The starting design was a nanobody modelled against an AMP-binding enzyme from Enterobacterales, meeting it with all three CDRs and part of its framework.

Target sequence: MQIAKIYSLELENILSTYRGVREVAVIPTPSPVYGEEPVAFIVPDGQHHLTSEEILDWLKVKIARFKLPARIIFTRALPRTHNGKVSKQQLKTRLAESIITLSTEDKK

Starting nanobody: QVQLVESGGGLVQAEGSLRLSCLVSGDVFGDYLMGWYRQAPGKQREFVARILDGVEKLYADSVRGRFTISKDNSKKTLYLQMGSLQPEDTAVYYCRLDFLGSYWGQGTQVTVSS

Structure prediction before any mutation:
Amino acid sequence: MQIAKIYSLELENILSTYRGVREVAVIPTPSPVYGEEPVAFIVPDGQHHLTSEEILDWLKVKIARFKLPARIIFTRALPRTHNGKVSKQQLKTRLAESIITLSTEDKK
Amino acid sequence: QVQLVESGGGLVQAEGSLRLSCLVSGDVFGDYLMGWYRQAPGKQREFVARILDGVEKLYADSVRGRFTISKDNSKKTLYLQMGSLQPEDTAVYYCRLDFLGSYWGQGTQVTVSS
């Protein structure tokens, strides 16, 4: 059992209690320093203003620093499988494509 | 790197209008959160409006009905159309982008005379 998977579920449970969070999914992503690091995708409820800074500050008083997500990404909807469950594989693909695009932009 | 450059501020009479622009330099893909904040002298920076993925909008109560946030993806520009301006709207207005990190512009001054 990978440590990153354990922290992903813990992070999802905690983040789902934050006022204004409708849905959350946490995935492990590659890290050059740690091997893997968690990234949280959050769907806001549309009624409350949310920022990554305020959520991270809130998390810092609730969990140990090493469990904090490396990034928080807001999205309107989480991708789903045909069964209606959140597709973490599609989230990983989406994030990997975004990282590649940003790296290409920096190199120009 | 992603950079945000605001423009469109200035001096305007009460009940007037202004349109603020925020140009995003860099190539940013995917869903992301953009917004406007403002800070009056001696006050804390406060939320004005935000737009998620170019379509889902949220406004502070104090500006709802008077301000409109929008985004033109082809121009990589975020807008704030401000109408029915009042002296209380006087502030430095900041653009914000939340995508793989938080980015802020340097701000543009809006001054509303009575």
């Amino acid at each position: 059992m990978q440590i990153a998977k354990i922290y992903s579920l813990e992070l999802e449970n905690i983040l789902s209690t934050y006022r204004g969070v409708r849905e959350v999914a946490v995935i492990p992503t590659p890290s050059p320093v740690y091997g893997e690091e968690p990234v949280a995708f959050i769907v806001p409820d549309g009624q409350h203003h949310l920022t990554s800074e305020e959520i991270l500050d809130w998390l810092k008083v609730k969990i140990a620093r090493f469990k904090l997500p490396a990034r928080i990404i807001f999205t309107r909807a989480l991708p789903r499988t045909h069964n209606g469950k959140v597709s973490k594989q599609q989230l990983k693909t989406r994030l990997a494509e975004s990282i590649i695009t940003l790296s290409t932009e920096d190199k120009k | 790197q992603v950079q945000l450059v605001e423009s469109g501020g200035g001096l305007v009479q009460a009940e007037g209008s202004l349109r603020l622009s925020c140009l995003v330099s860099g190539d940013v893909f995917g869903d992301y959160l953009m917004g406007w904040y403002r800070q009056a002298p001696g006050k804390q920076r406060e939320f004005v409006a935000r737009i998620l993925d170019g379509v889902e909008k949220l406004y502070a109560d104090s500006v709802r009905g008077r301000f409109t946030i929008s985004k033109d993806n082809s121009k990589k520009t975020l807008y704030l159309q401000m109408g029915s301006l009042q002296p209380e709207d006087t502030a430095v207005y900041y653009c914000r982008l939340d995508f793989l990190g938080s980015y802020w512009g340097q701000g543009t001054q809006v001054t509303v005379s009575s």

Residues are numbered sequentially along each chain, not by an antibody scheme. CDR2 lay over target P44, Q47 to H49 and F74 to R76, and framework Y37 and F47 met target H49. CDR3 reached the target helix bearing S52 and E53, the strand at R71 to F74, and L102. CDR1 touched target F74 and E105.

All structures and binding outcomes here were computed, and none was measured. Each candidate added mutations to the template, the best design up to that point.

## Candidate 1

V55L+F99Y left the nanobody a far weaker predicted binder than the template. V55 in CDR2 had rested against target R76, and F99 in CDR3 against target L102. Both side chains grew, but the model could not place the binder reliably, so neither could be singled out.

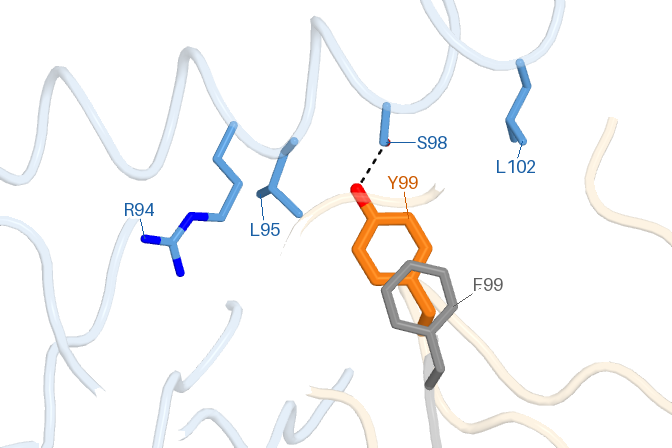
F99Y near target S98 and L102, with the old side chain gray, the new one orange and target residues blue. The close-ups each come from a single predicted structure, whose polar contacts are dashed; the description keeps to bonds found in a majority of the models.

## Candidate 2

When D31G+L58I was assessed, the binder fell far below the template in prediction. D31 in CDR1 had only grazed target F74, whereas L58 in CDR2 had lain along target Q47, H48 and H49. Isoleucine branches closer to the backbone and may have fitted that loop poorly, though no dependable pose emerged to show it.

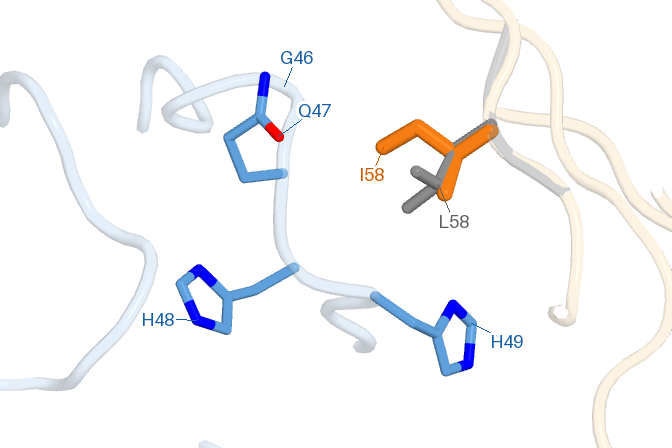
L58I laid onto the template's pose, beside target G46 to H49.

## Candidate 3

With F29L+L33V+L100F in place, the binder was predicted to underperform the template badly. In CDR1, F29 had brushed target T101 and L33 had covered target F74, while L100 in CDR3 had met target R71 and I73. Two hydrophobic contact residues changed size at once, and the binder's placement became uncertain.

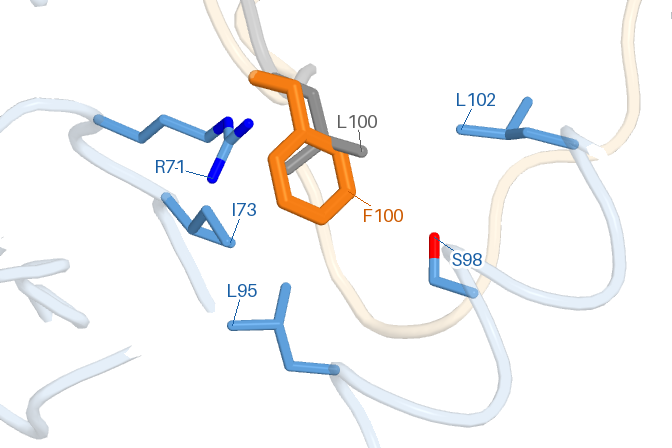
L100F among target R71, I73, L95, S98 and L102.

## Candidate 4

D31E+V55I+L100F gave a much weaker computed binder, again without a trustworthy pose. It enlarged the side chains near target F74, R76 and I73, respectively. The recurrence of L100F hinted that a rigid ring suited that site less than leucine, but the accompanying mutations clouded the inference.

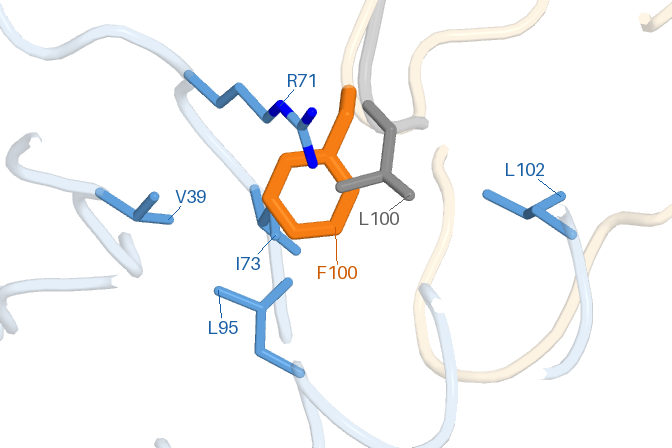
L100F laid onto the template's pose, near target R71, I73 and L102.

## Candidate 5

On assessment of Y32T+F99Y, the binder was predicted to perform like the template, which was retained. T32 gave up the tyrosine's faint contact with target F74, and Y99 lay against target L102 as phenylalanine had. The added hydroxyl seemed tolerable, shifting suspicion for candidate 1 toward V55L.

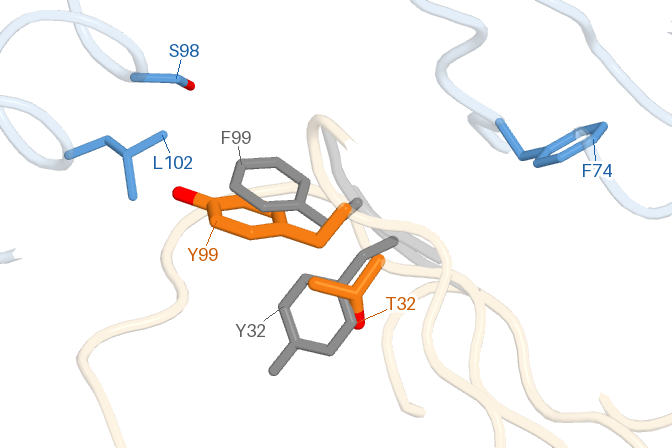
F99Y and Y32T with target F74, S98 and L102.

## Candidate 6

Carrying L33I+D53E, the binder did far worse than the template in prediction. L33 had contacted target F74, and D53 in CDR2 had sat against target R76. Both swaps preserved the chemistry, so shape or reach may have mattered, but the resulting pose was too uncertain to tell.

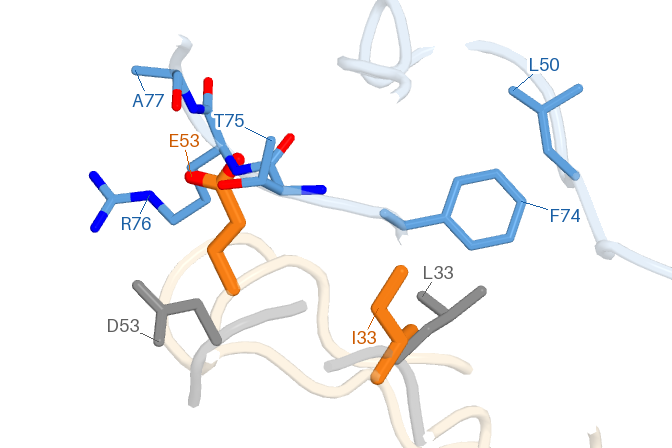
D53E and L33I laid onto the template's pose, near target F74 to R76.

## Candidate 7

G26M+D27M made the nanobody a stronger predicted binder, and this became the template. In CDR1, M26 skimmed target E105 much as glycine had, while M27 lacked the aspartate's steady contact with it. Removing an acid from beside a glutamate may have relieved repulsion, since no new contact at either position explained the gain.

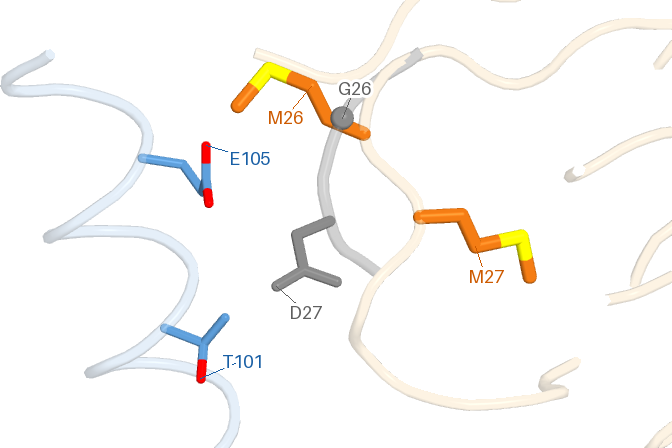
D27M and G26M beside target T101 and E105.

## Candidate 8

Once L33N+L100E was assessed, the binder trailed the template by a wide predicted margin and had no reliable pose. L33 had covered target F74, and L100 had nestled among target R71, I73, S98 and L102. Polar side chains are costly to bury against such largely nonpolar surfaces, which plausibly outweighed any attraction between E100 and target R71.

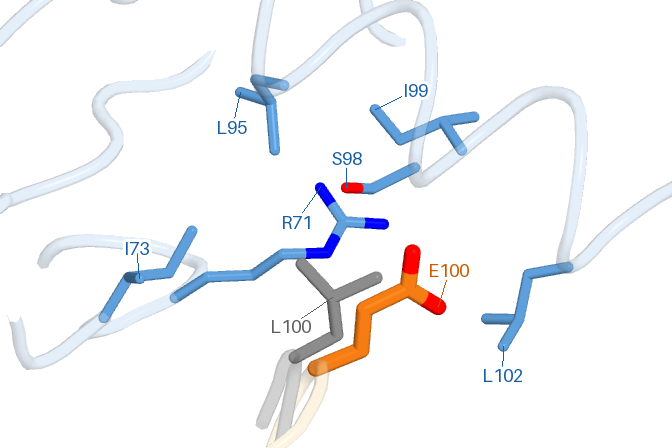
L100E laid onto the template's pose, among target R71, I73, S98 and L102.

## Candidate 9

With M26G+R96H in place, the binder was predicted to outperform the template, and replaced it. G26 lightly touched target L102, E105 and D106. In CDR3, H96 kept the arginine's contact with target T51 but lost its salt bridge to target E53, which now accepted a hydrogen bond from binder W104. Binder D98 settled closer against target S52, although binder S102 lost its hydrogen bond there. The salt bridge thus appeared dispensable.

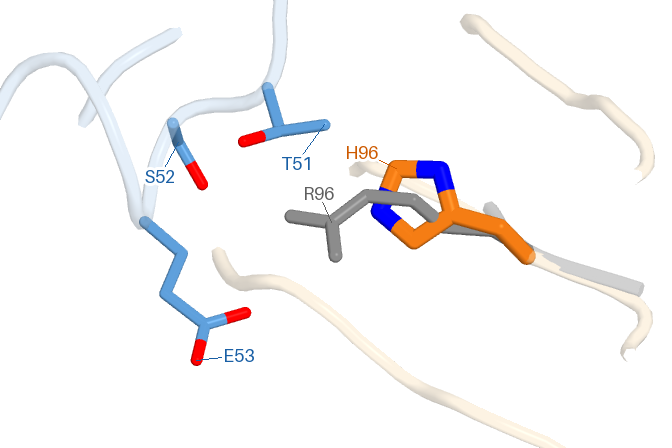
R96H facing target T51, S52 and E53.

## Candidate 10

L52I+L58E left a far weaker predicted binder that could not be placed with confidence. Binder L52 had spanned target P44 and F74 to R76, and L58 had lined target Q47 to H49. Reshaping one leucine and charging the other may have undermined both sides of the CDR2 contact.

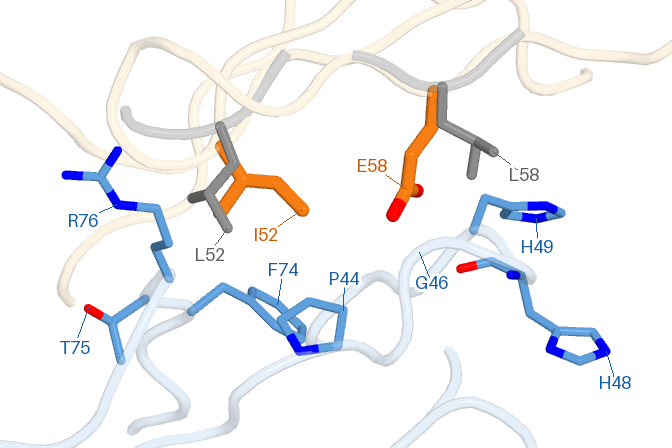
L52I and L58E near target P44, H48, H49 and F74 to R76.

## Candidate 11

When G26M+E56D+D98E was assessed, the binder surpassed the template in prediction, and all three mutations were carried forward. E98 in CDR3 kept the hydrogen bonds to the side chain and backbone of target S52 and the contact with target F74, and also reached target T51. M26 now leaned on target E105, as did binder V2 and M27, and binder Q1 formed a backbone hydrogen bond with it. D56 remained peripheral near target R76, while binder L52 left target F74. The longer acid and the closer fit around E105 could both have helped.

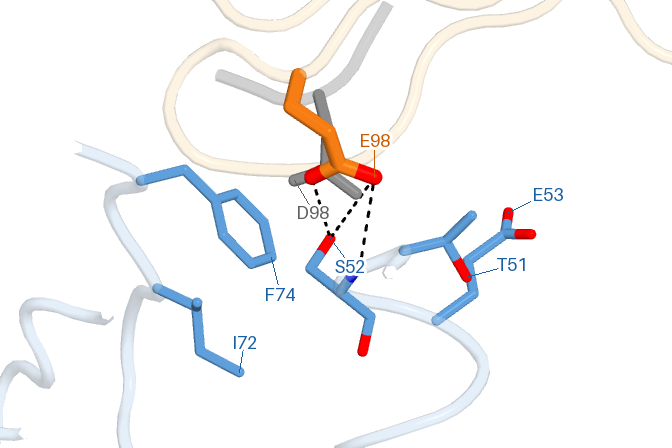
D98E with target T51, S52, E53 and F74.

## Candidate 12

With V28T+L52Q, the binder was predicted to underperform the template. T28 in CDR1 preserved the backbone hydrogen bond to target E105. Q52, however, only grazed target P44 and R76, where leucine had fitted closely. The proline ring and the arginine's aliphatic stem probably preferred a nonpolar partner.

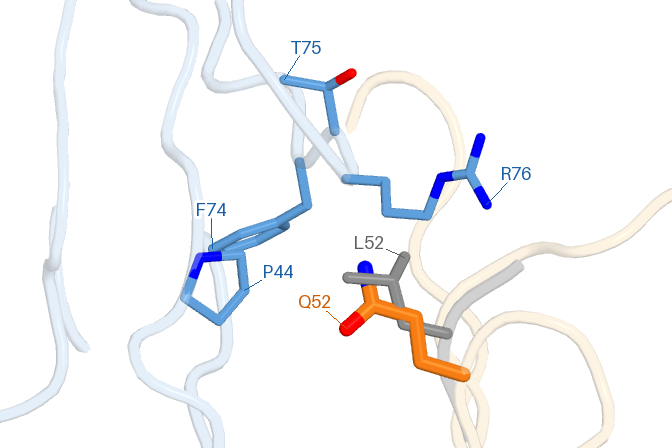
L52Q near target P44 and F74 to R76.

## Candidate 13

L58D+Y103I made the nanobody a much weaker computed binder. D58 scarcely reached target Q47 and H48, against which leucine had rested, and I103 in CDR3 lost a marginal contact with target L102. The short, charged aspartate was the likelier cause, echoing L58E in candidate 10.

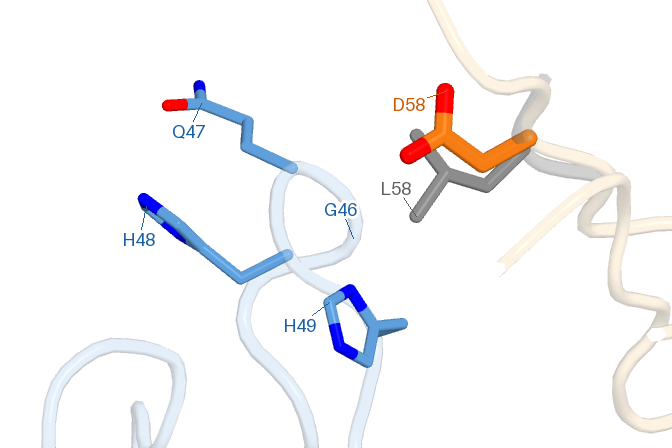
L58D beside target G46 to H49.

## Candidate 14

Assessed with L33Q+S102N, the binder fell below the template in prediction. Q33 traded contact with target F74 for a hydrogen bond to the backbone of target L50. In CDR3, S102 had by now been hydrogen bonded to target S52 and the backbone of E53, but N102 merely brushed S52. Binder V2 and M27 also slipped from target E105. New bonds from binder D31 to target T75 and R94 apparently did not compensate.

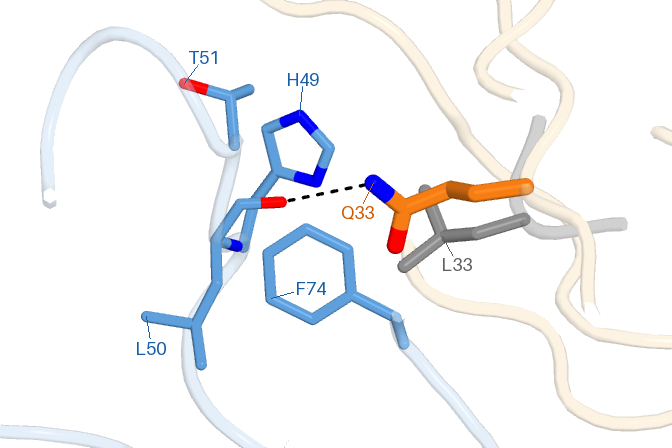
L33Q among target H49, L50, T51 and F74.

## Candidate 15

With H96R+S102P in place, the binder was predicted to trail the template. R96 restored the salt bridge to target E53. P102 still touched that residue but, lacking both a hydroxyl and a backbone NH, made none of serine's hydrogen bonds. Binder E98 also loosened from target T51 and S52. These losses seemed to outweigh the recovered charge pair.

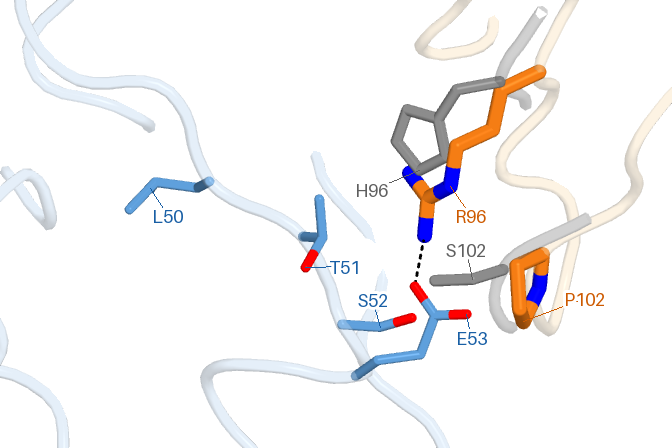
S102P and H96R beside target L50 to E53.

## Candidate 16

L33F+S102E left a far weaker predicted binder. F33 maintained contact with target F74, but E102 replaced serine's hydrogen bonds with a negative charge close to target E53. Binder V2 and M27 again lost target E105. Repulsion at position 102 was the most plausible explanation.

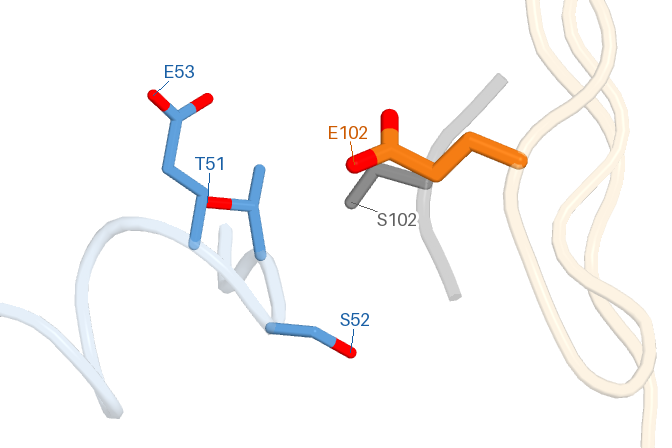
S102E next to target T51, S52 and E53.

## Candidate 17

On assessment of R50Y+S102N, the binder greatly underperformed the template in prediction. Y50 in CDR2 gained contact with target H49, whereas arginine had only skimmed target P44 and G46. N102 kept a hydrogen bond to target S52 but lost hold of E53. Binder D56 formed a salt bridge with target R76, yet V2 and M27 left target E105. As in candidate 14, asparagine seemed an incomplete substitute for serine.

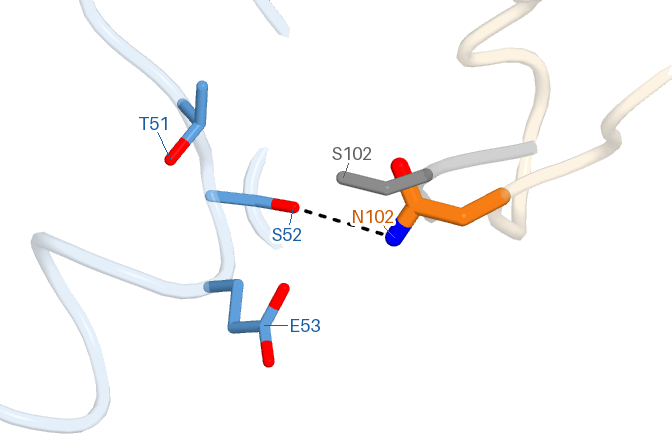
S102N with target T51, S52 and E53.

## Candidate 18

Carrying L33M+L58F, the binder was predicted to do worse than the template. M33 still met target F74, and F58 extended leucine's footprint to target G46 and H49. Binder S102 lost its backbone hydrogen bond to target S52, but the contacts otherwise explained little. Covering more surface did not ensure a better prediction.

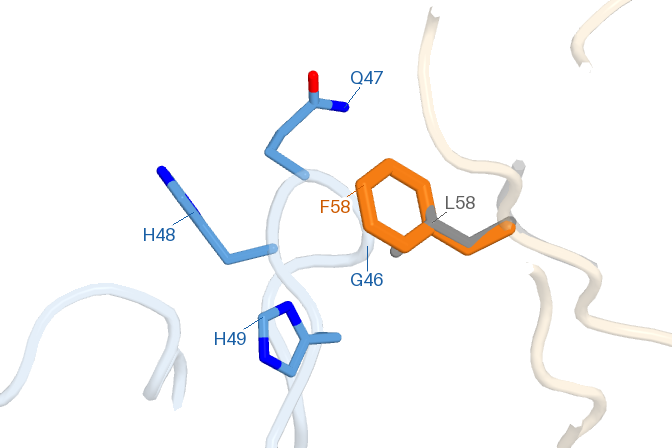
L58F along target G46 to H49.

## Candidate 19

F99D+L100F gave a far weaker predicted binder, and the pose shifted. D99 abandoned target T101 and L102 for a salt bridge and backbone hydrogen bond with target R71. F100 kept R71 but lost target I73, S98 and L102, and binder Q1, V2 and M27 came away from target E105. The new charge pair seemingly could not replace the hydrophobic fit of CDR3.

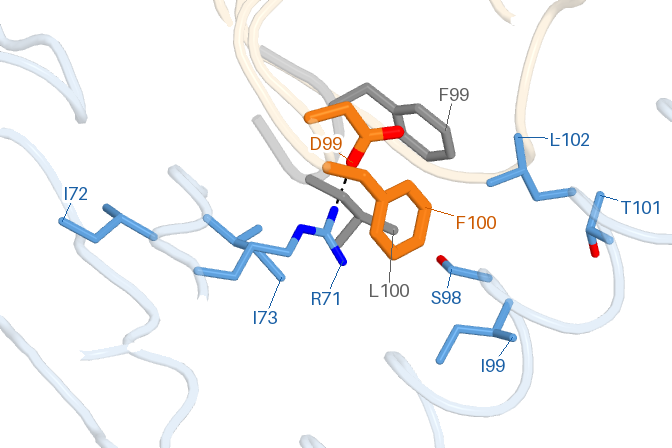
L100F and F99D near target R71, I73, S98, T101 and L102.

## What the target wants

The best design was candidate 11, which differed from the start by G26M+D27M+E56D+R96H+D98E. It was predicted to bind far better than the start, with a confidently modelled interface.

Final nanobody: QVQLVESGGGLVQAEGSLRLSCLVSMMVFGDYLMGWYRQAPGKQREFVARILDGVDKLYADSVRGRFTISKDNSKKTLYLQMGSLQPEDTAVYYCHLEFLGSYWGQGTQVTVSS

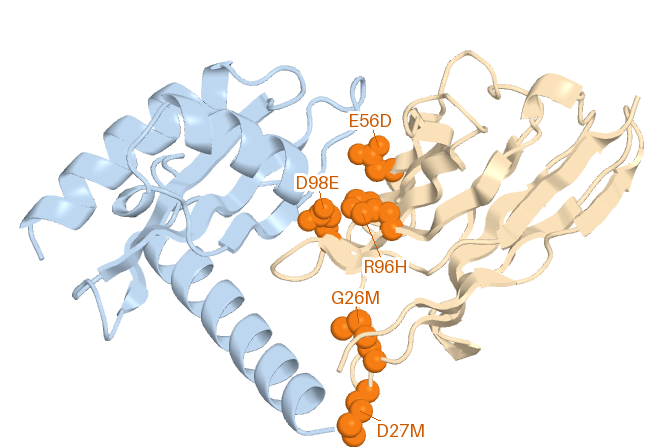
The final complex, with the target pale blue, the binder pale orange and side chains that differ from the start as orange spheres.

Since mutations always came in groups, preferences at single positions remain inferences. The predictions favored a close hydrophobic fit: binder L33 on target F74, L52 on target P44 and R76, L58 on target Q47 and H48, and L100 among target R71, I73, S98 and L102. Every candidate that replaced one of these leucines did worse. Binder position 99 suited an aromatic ring against target L102, while Y37 and F47 at target H49 were never varied.

Around target T51 to E53, the predictions favored precise hydrogen bonding, with glutamate at binder position 98, a small serine at 102 and histidine at 96. Near target E105, they favored methionines at binder positions 26 and 27, supported by backbone hydrogen bonds. Binder D53 supplied a salt bridge to target R76.

The predictions argued against acids facing target E53 or E105, polar or differently shaped replacements for the contact leucines, and probably larger side chains at binder position 55. They also disfavored gaining a salt bridge at the expense of hydrophobic fit or the hydrogen bonds of binder S102.